Interviewer: A glutamate on a helix of the target, an archease domain-containing protein from Actinomycetota, sits where this nanobody's CDR2 and CDR3 loops meet it.

The target sequence is: MSPGQTEYTYLRVPPVADLRACVGLVLAGMAARARIGVGGLEEAVELLEGFHSESAPTSFRFAVSGDTVIAEVEEPSEDGGSRWRTVVELVS

The starting nanobody is: QLQLVESGGGLVQAGGSMRLSCAASGSIADYAYGWHRQAPGKQRELVAAIYYNLLYYDDSVKGRFTISRDNTKNTVYLQMNSLKVEDTAVYYCARAELLTAPILYWGQGTQVTVSS

Computed backbone of the complex, before any changes:
């Protein structure tokens, strides 16, 4: 079943501590473009950046759906493949 | 002292819908609110939470449950659609300073029973 036409922006972050903040910058920029209020943004950034790894690259993807910004992290699935986990959902 | 009072629980057929309410005795605007549930013999688990514009859902309820709040009524809601027998539990409203902070206050709980 094809999902709806959600367009994702993808970000693969190298395992370098200084690059952790790139994740939060992308999230904040997308929230600003979607005109989402700043309440909860700092915690959302902390949650999402917490998935960054210093041992392996971490893949993120971001979407705007209506008045909502969604951020997801790629993680291993139980089936041996991978799946996208929703970590952050910001609404206006 | 803040009080949280849940309502809206009851018996519902699988596939049905139900809305829970959590009425707070004071302002809700600057705090995190979550719905937790506990099925018999299981640990209490966070189902959904809201903090300002930030929402959280457990994977088991995504797309079926919606958390919301009305700051003018000091009330937090959980809309539950496409209910399954596995959703049967006591549902508790909870408040914290942040989504990840320890729970400061719990409500009394409201039973939700989903029959097949």
């Amino acid at each position: 079943m094809s999902p709806g036409q959600t367009e994702y922006t993808y970000l693969r972050v190298p395992p370098v501590a200084d690059l952790r903040a790139c994740v939060g910058l992308v999230l904040a920029g997308m929230a600003a473009r979607a005109r989402i209020g700043v309440g909860g943004l700092e915690e959302a950034v902390e949650l999402l950046e917490g998935f960054h790894s210093e041992s392996a690259p971490t893949s993120f993807r971001f979407a705007v759906s209506g008045d909502t910004v969604i951020a997801e992290v790629e993680e291993p699935s139980e089936d041996g493949g991978s799946r996208w986990r929703t970590v952050v959902e910001l609404v206006s | 002292q803040l009080q949280l009072v849940e309502s809206g629980g009851g018996l519902v057929q699988a596939g049905g819908s139900m809305r829970l309410s959590c009425a707070a005795s004071g302002s809700i605007a600057d705090y995190a609110y979550g719905w937790h549930r506990q099925a018999p013999g299981k640990q209490r688990e966070l189902v959904a939470a809201i903090y300002y514009n930030l929402l959280y859902y457990d994977d088991s309820v995504k797309g079926r449950f919606t958390i919301s709040r009305d700051n003018t009524k000091n009330t937090v809601y959980l809309q539950m659609n496409s209910l399954k027998v596995e959703d049967t539990a006591v549902y508790y409203c909870a408040r914290a300073e942040l989504l990840t902070a320890p729970i400061l206050y719990w409500g009394q709980g409201t039973q939700v029973t989903v029959s097949s």

How do they fit together?

Designer: Every structure and binding effect here is computed, not measured. Numbering runs sequentially along each chain, without an antibody scheme. That glutamate is target E43, which hydrogen-bonds to the backbone of the binder's CDR3 residues L99 and T100. CDR2 lies between the same helix and the target strand carrying E89 and V91.

Interviewer: What does the binder candidate N53->D + L98->H do?

Designer: It is predicted to weaken binding sharply. In CDR2, N53 rests against target I36 and V91 and forms backbone hydrogen bonds with G39 and V91, while L98 in CDR3 only grazes target E43. The candidate has no reliable placement, so its contacts are unknown.

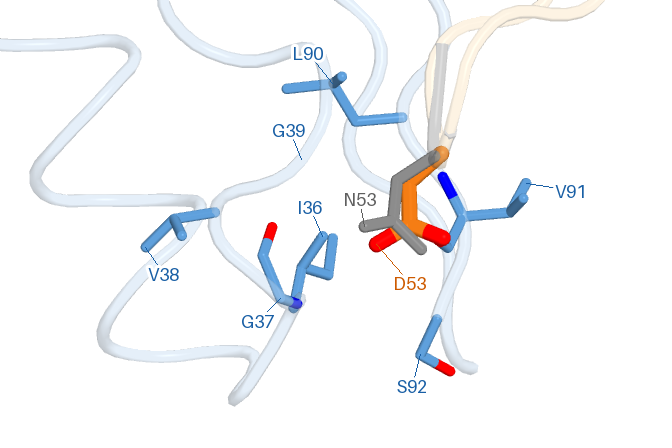
N53->D overlaid on the earlier pose near target I36, G39 and V91, with the old side chain gray, the new one orange and target residues blue. Only one of the repeated predictions is pictured each time, with dashes for its possible hydrogen bonds; a bond that most other predictions lack is treated as absent in the text.

Interviewer: And Y51->N + N53->M?

Designer: Predicted binding weakens. The Y51 ring in CDR2 lies against target G40 and E43, and asparagine may cover too little of that surface. The new arrangement is uncertain, and either replacement could be responsible.

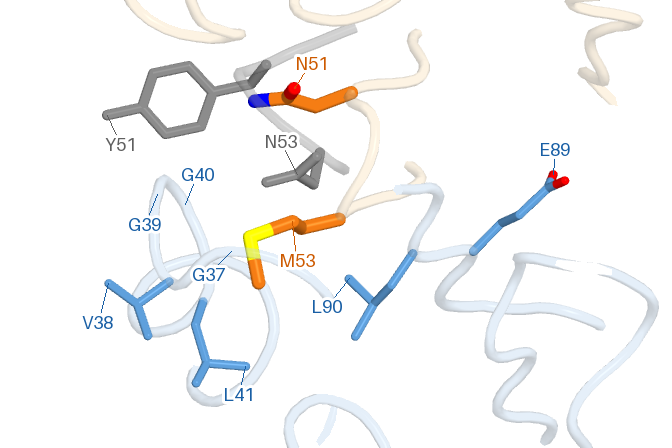
N53->M and Y51->N near target G39, G40 and L90.

Interviewer: What about L99->V alone?

Designer: That is predicted to weaken binding. L99 reaches target E43 through its backbone. Valine branches closer to the backbone and might distort that geometry, though there is no dependable pose to confirm it.

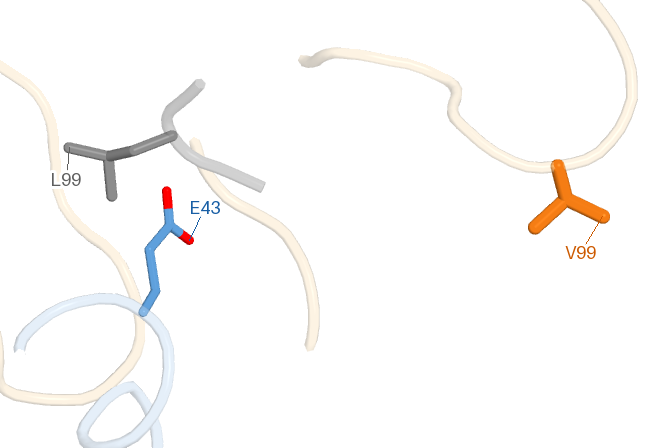
L99->V overlaid on the earlier pose beside target E43.

Interviewer: How does L54->M + Y57->W fare?

Designer: Weaker binding is expected. Within CDR2, L54 nestles between target E43 and A44 on the helix and V88 and L90 on the strand, whereas Y57 just brushes target E89. Flexible methionine may fit that groove less well, but the pair leaves both pose and cause unresolved.

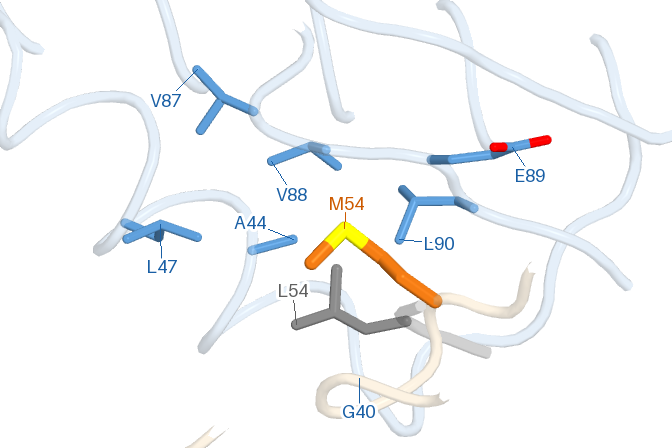
L54->M among target A44, V88 and L90.

Interviewer: And Y51->R + L54->H?

Designer: Together they weaken predicted binding, with no trustworthy pose. Arginine replaces the ring against the target helix, and histidine brings polar atoms to a position facing target A44, V88 and L90. Those hydrophobic side chains plausibly prefer leucine.

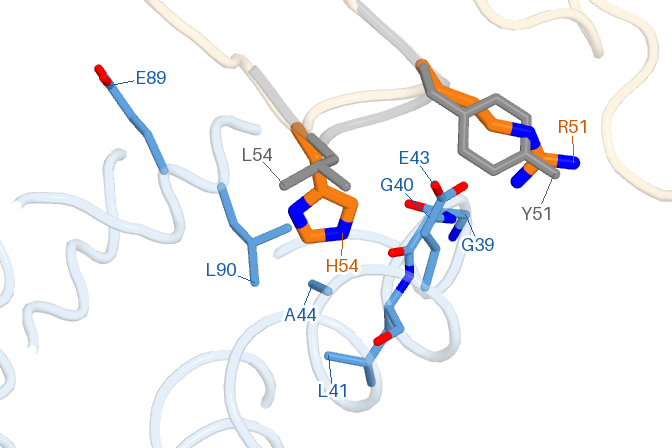
L54->H and Y51->R overlaid on the earlier pose near target E43, A44 and L90.

Interviewer: What happens with L55->H + T100->G?

Designer: Modelled binding falls steeply. L55 in CDR2 pairs its backbone with target E89 and leans on E89 and V91, while the T100 backbone bonds to target E43. Glycine could loosen CDR3 while histidine alters the strand contact, but no clear structure emerges.

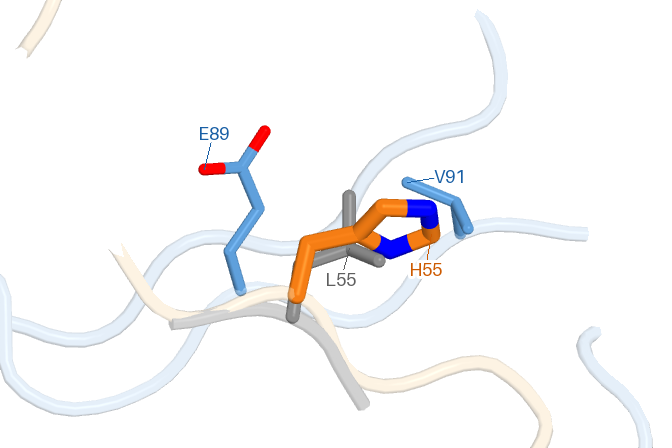
L55->H overlaid on the earlier pose beside target E89 and V91.

Interviewer: And L55->F + T100->V, at the same positions?

Designer: This pair is predicted to weaken binding. Phenylalanine adds bulk beside target V91, and valine keeps threonine's shape without its hydroxyl. The placement is too uncertain to say which matters.

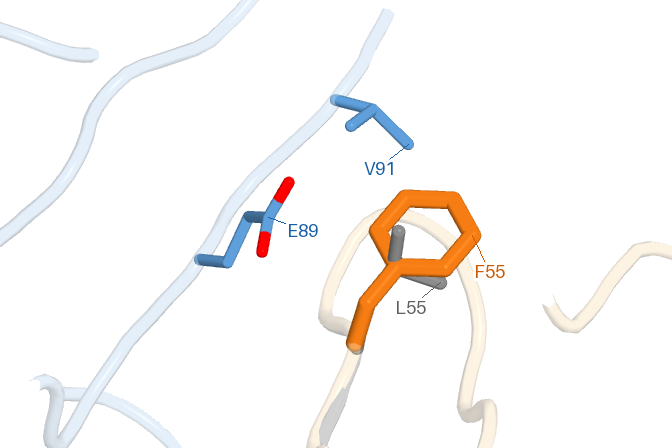
L55->F overlaid on the earlier pose beside target E89 and V91.

Interviewer: What about N53->F + L54->Y?

Designer: The prediction is weaker binding. Aromatic rings replace smaller side chains beside target V91 and in the groove between helix and strand. Crowding is a reasonable guess, although the new contacts are undetermined.

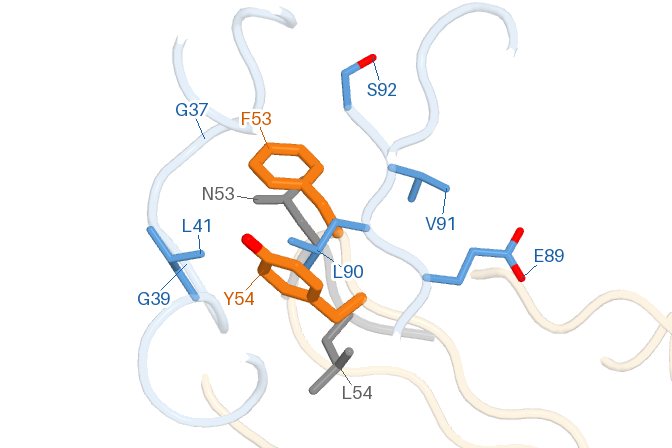
L54->Y and N53->F overlaid on the earlier pose near target G39, L90 and V91.

Interviewer: How about L99->K?

Designer: Lysine is expected to weaken binding. A positive charge near target E43 looks attractive, but the existing hydrogen bond uses the binder's backbone, and this candidate finds no convincing pose. As with valine, losing leucine's shape may unsettle the loop.

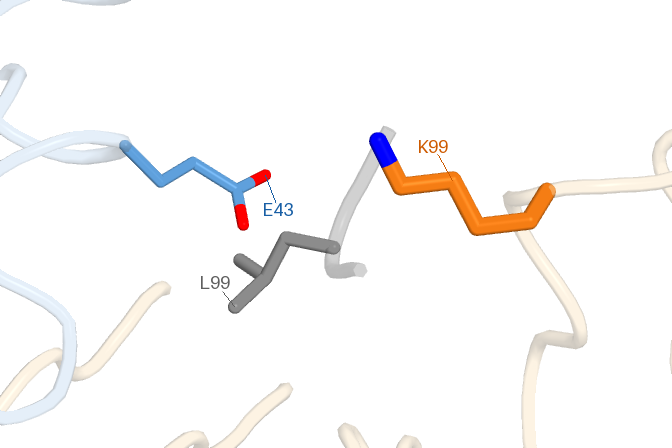
L99->K overlaid on the earlier pose beside target E43.

Interviewer: And Y52->L + L54->W?

Designer: Computed binding weakens, so the starting sequence remains the working design. Y52 in CDR2 covers target G39 and G40, whose exposed backbone suits a flat ring. Leucine removes that ring, and tryptophan may overfill the groove, but the pose is too doubtful to tell.

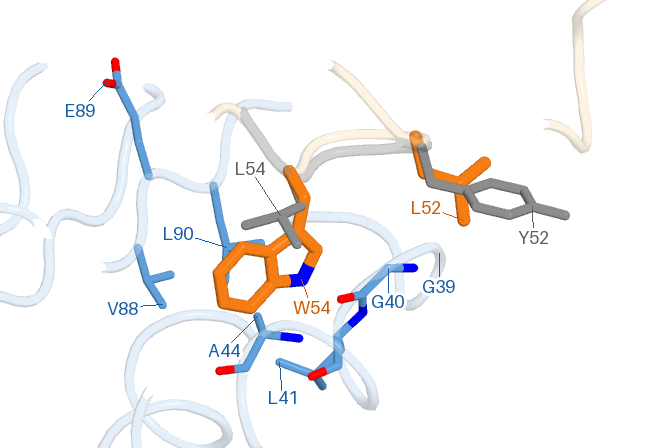
L54->W and Y52->L overlaid on the earlier pose near target G39, G40, A44 and L90.

Interviewer: What does T100->R do?

Designer: It is predicted to strengthen binding greatly, and this becomes the working design. R100 keeps the backbone bond to target E43 and adds packing against E43, E46 and L47. Its long, positive side chain plausibly suits this partly acidic, partly hydrophobic helix face.

CDR2 adjusts too. N53 gains a hydrogen bond to the backbone of target G40 while losing its I36 contact and G39 bond. L54 picks up target G40, and L55 stops leaning on target E89.

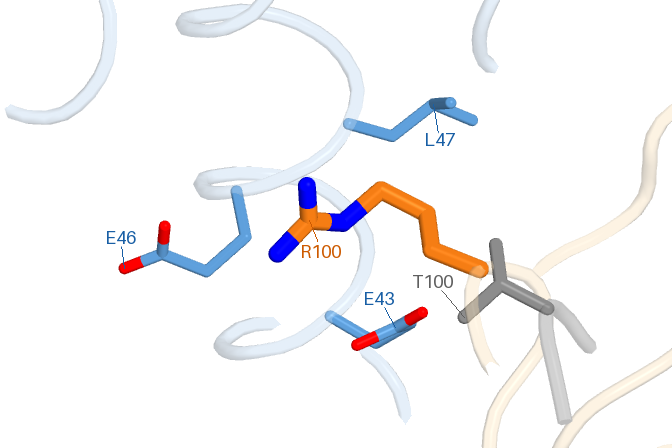
T100->R beside target E43, E46 and L47.

Interviewer: From there, what about Y52->F + Y56->F?

Designer: Predicted binding is essentially unchanged, and neither is carried forward. F52 covers target G39 as tyrosine does. Y56, also in CDR2, skims target R85 and V87, and F56 skims only V87. Neither hydroxyl appears important.

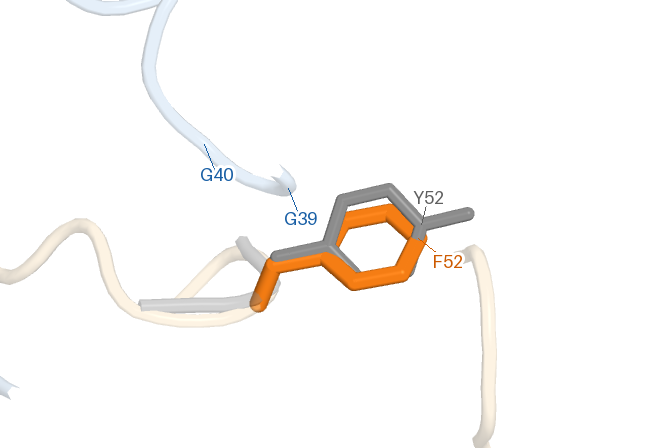
Y52->F beside target G39 and G40.

Interviewer: And L55->F by itself?

Designer: A large loss of binding is predicted. Leucine sits against target V91 with its backbone bonded to E89. A rigid, bulky ring might disrupt that pairing, though no reliable pose shows how.

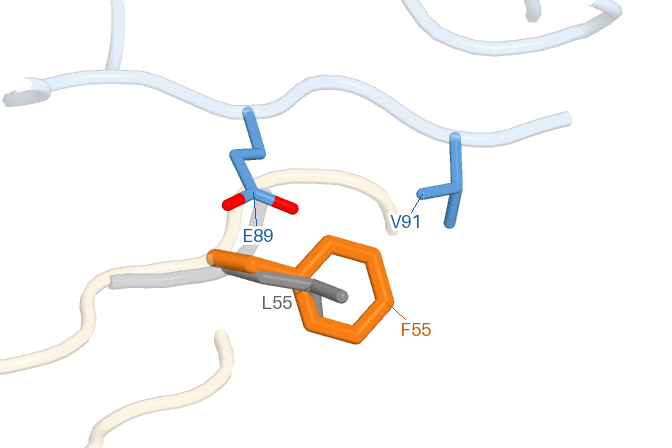
L55->F overlaid on the earlier pose next to target E89 and V91.

Interviewer: How does N53->Q fare?

Designer: It weakens modelled binding severely. N53 hydrogen-bonds to the backbone of target G37, G40 and V91. Glutamine touches target I36, G37 and V91 and makes backbone-to-backbone bonds with G39 and V91, but the side-chain bonds disappear, as does binder L54's contact with target G40. The extra methylene probably puts the amide out of position.

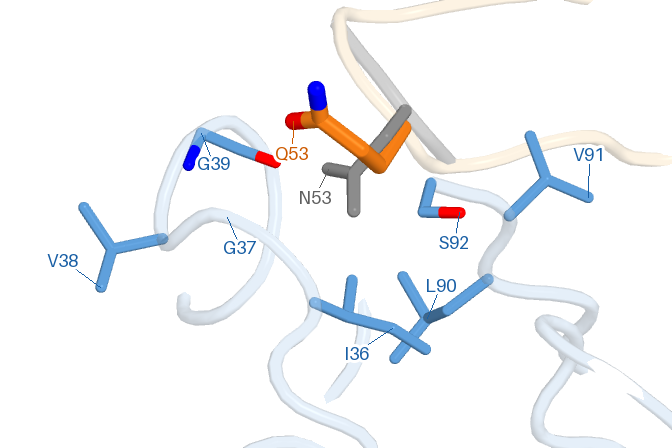
N53->Q among target I36, G37, G39 and V91.

Interviewer: What about L55->H alone?

Designer: It is predicted to weaken binding. Histidine retains both the backbone bond to target E89 and the V91 contact, so the local contacts don't explain it. The cost may lie next door: N53 trades its bonds to target G37 and G40 for contacts with I36 and G39, and L54 loses target G40.

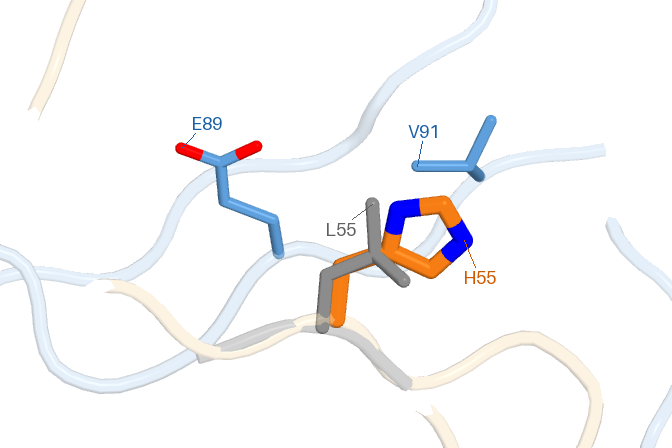
L55->H beside target E89 and V91.

Interviewer: And Y51->R + Y56->V?

Designer: These are predicted to strengthen binding, and both join the working design. R51 exchanges tyrosine's packing on target G40 and E43 for a salt bridge with E43. V56 only lightly meets target L47, V87 and V88. Meanwhile, binder framework residue K62 loses a salt bridge with target E89, and R100 loses its backbone bond to target E43.

The new charge pair is a plausible cause, but neither replacement is isolated. The result also suggests that histidine was the burden in Y51->R + L54->H.

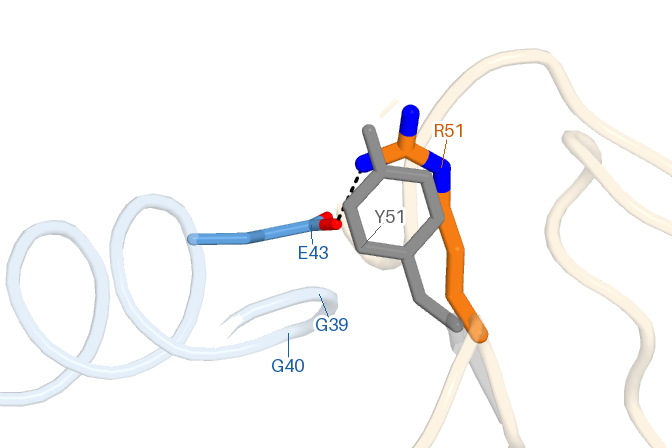
Y51->R beside target G39, G40 and E43.

Interviewer: What happens with N53->I + L55->P?

Designer: Expected binding drops sharply, with no credible placement. Isoleucine cannot make asparagine's side-chain bonds to the target backbone. Proline lacks a backbone amide hydrogen and could spoil the pairing with target E89.

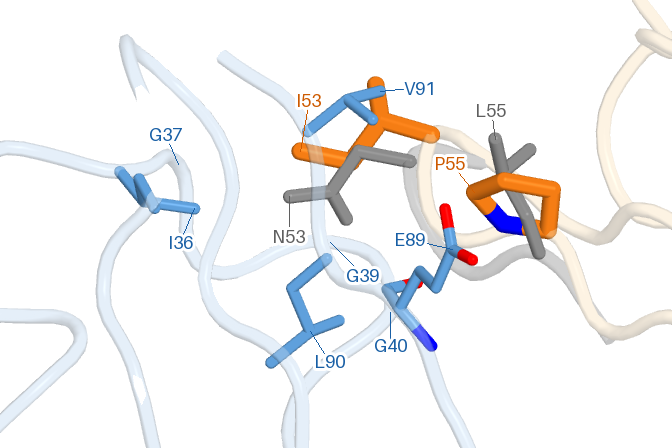
N53->I and L55->P overlaid on the earlier pose near target G37, G40, E89 and V91.

Interviewer: How about L99->N?

Designer: That is predicted to weaken binding greatly. In the working design, L99 both rests against target E43 and bonds to it through the backbone. Small, polar asparagine may not support the loop as leucine does, though its own contacts are unresolved.

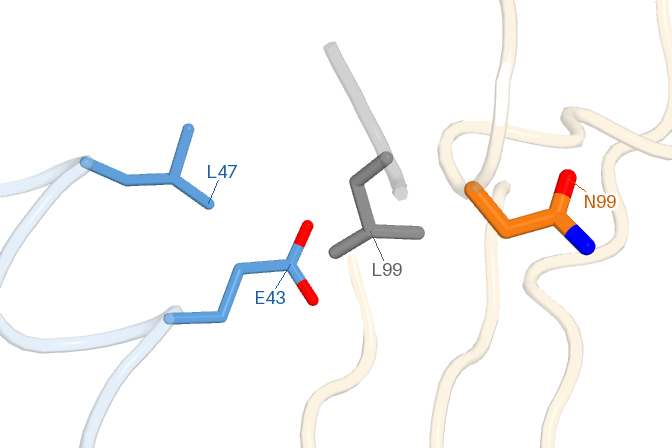
L99->N overlaid on the earlier pose near target E43 and L47.

Interviewer: And L55->H + R100->L?

Designer: Predicted binding holds about level, so the working design stays. H55 preserves the contacts with target E89 and V91, and L100 meets target L47 as arginine does, suggesting that charge is dispensable there in this setting. The contacts don't explain why histidine is tolerated here but costly earlier.

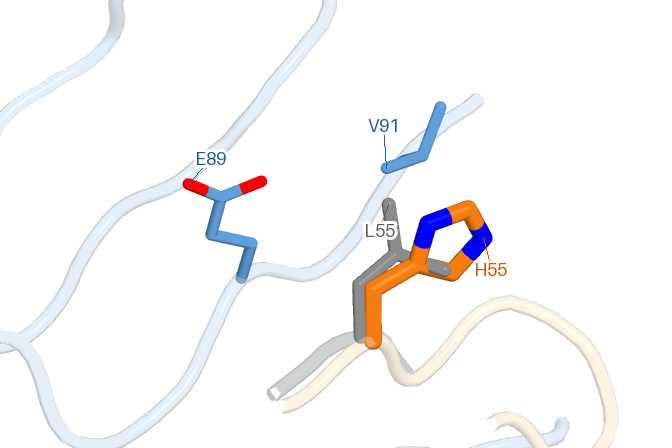
L55->H next to target E89 and V91.

Interviewer: Which design comes out best overall?

Designer: The one carrying Y51->R + Y56->V + T100->R, which is predicted to bind far more strongly than the start and has a confidently modelled interface.

Its sequence is: QLQLVESGGGLVQAGGSMRLSCAASGSIADYAYGWHRQAPGKQRELVAAIRYNLLVYDDSVKGRFTISRDNTKNTVYLQMNSLKVEDTAVYYCARAELLRAPILYWGQGTQVTVSS

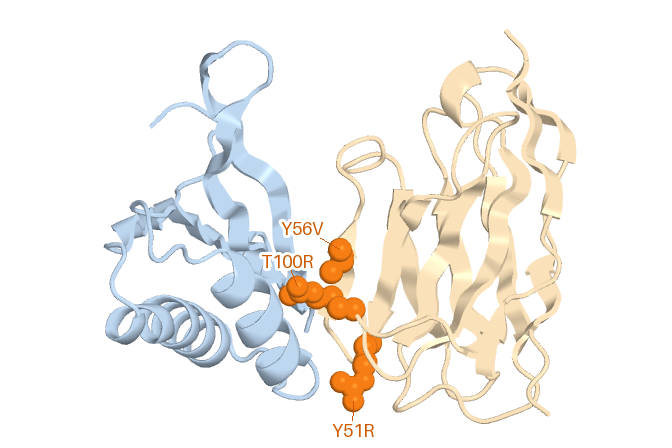
The whole final complex, with the target pale blue, the binder pale orange and side chains that differ from the start as orange spheres.

Interviewer: So what does this target want from a binder?

Designer: The predictions favor a closely fitted CDR2. That means asparagine at 53 to bond with the target backbone, leucine at 54 in the hydrophobic groove, and leucine at 55 along the strand. Position 52 accepts tyrosine or phenylalanine over target G39. The evidence for 52 and 54 comes only from paired replacements.

Along the target helix, they favor leucine at binder position 99 and a side chain at 100 that reaches target L47, either arginine or possibly leucine. Arginine at 51, paired with target E43, is favored alongside valine at 56. In the framework, D59 forms a salt bridge with target R83 and K62 meets target T86, though neither is varied.

The predictions argue against lengthening or removing the amide side chain at 53, putting bulky rings at 54 or 55, and exchanging leucine at 99 for valine, lysine or asparagine. Even where a hydrogen bond uses the binder's backbone, the side chain appears to matter.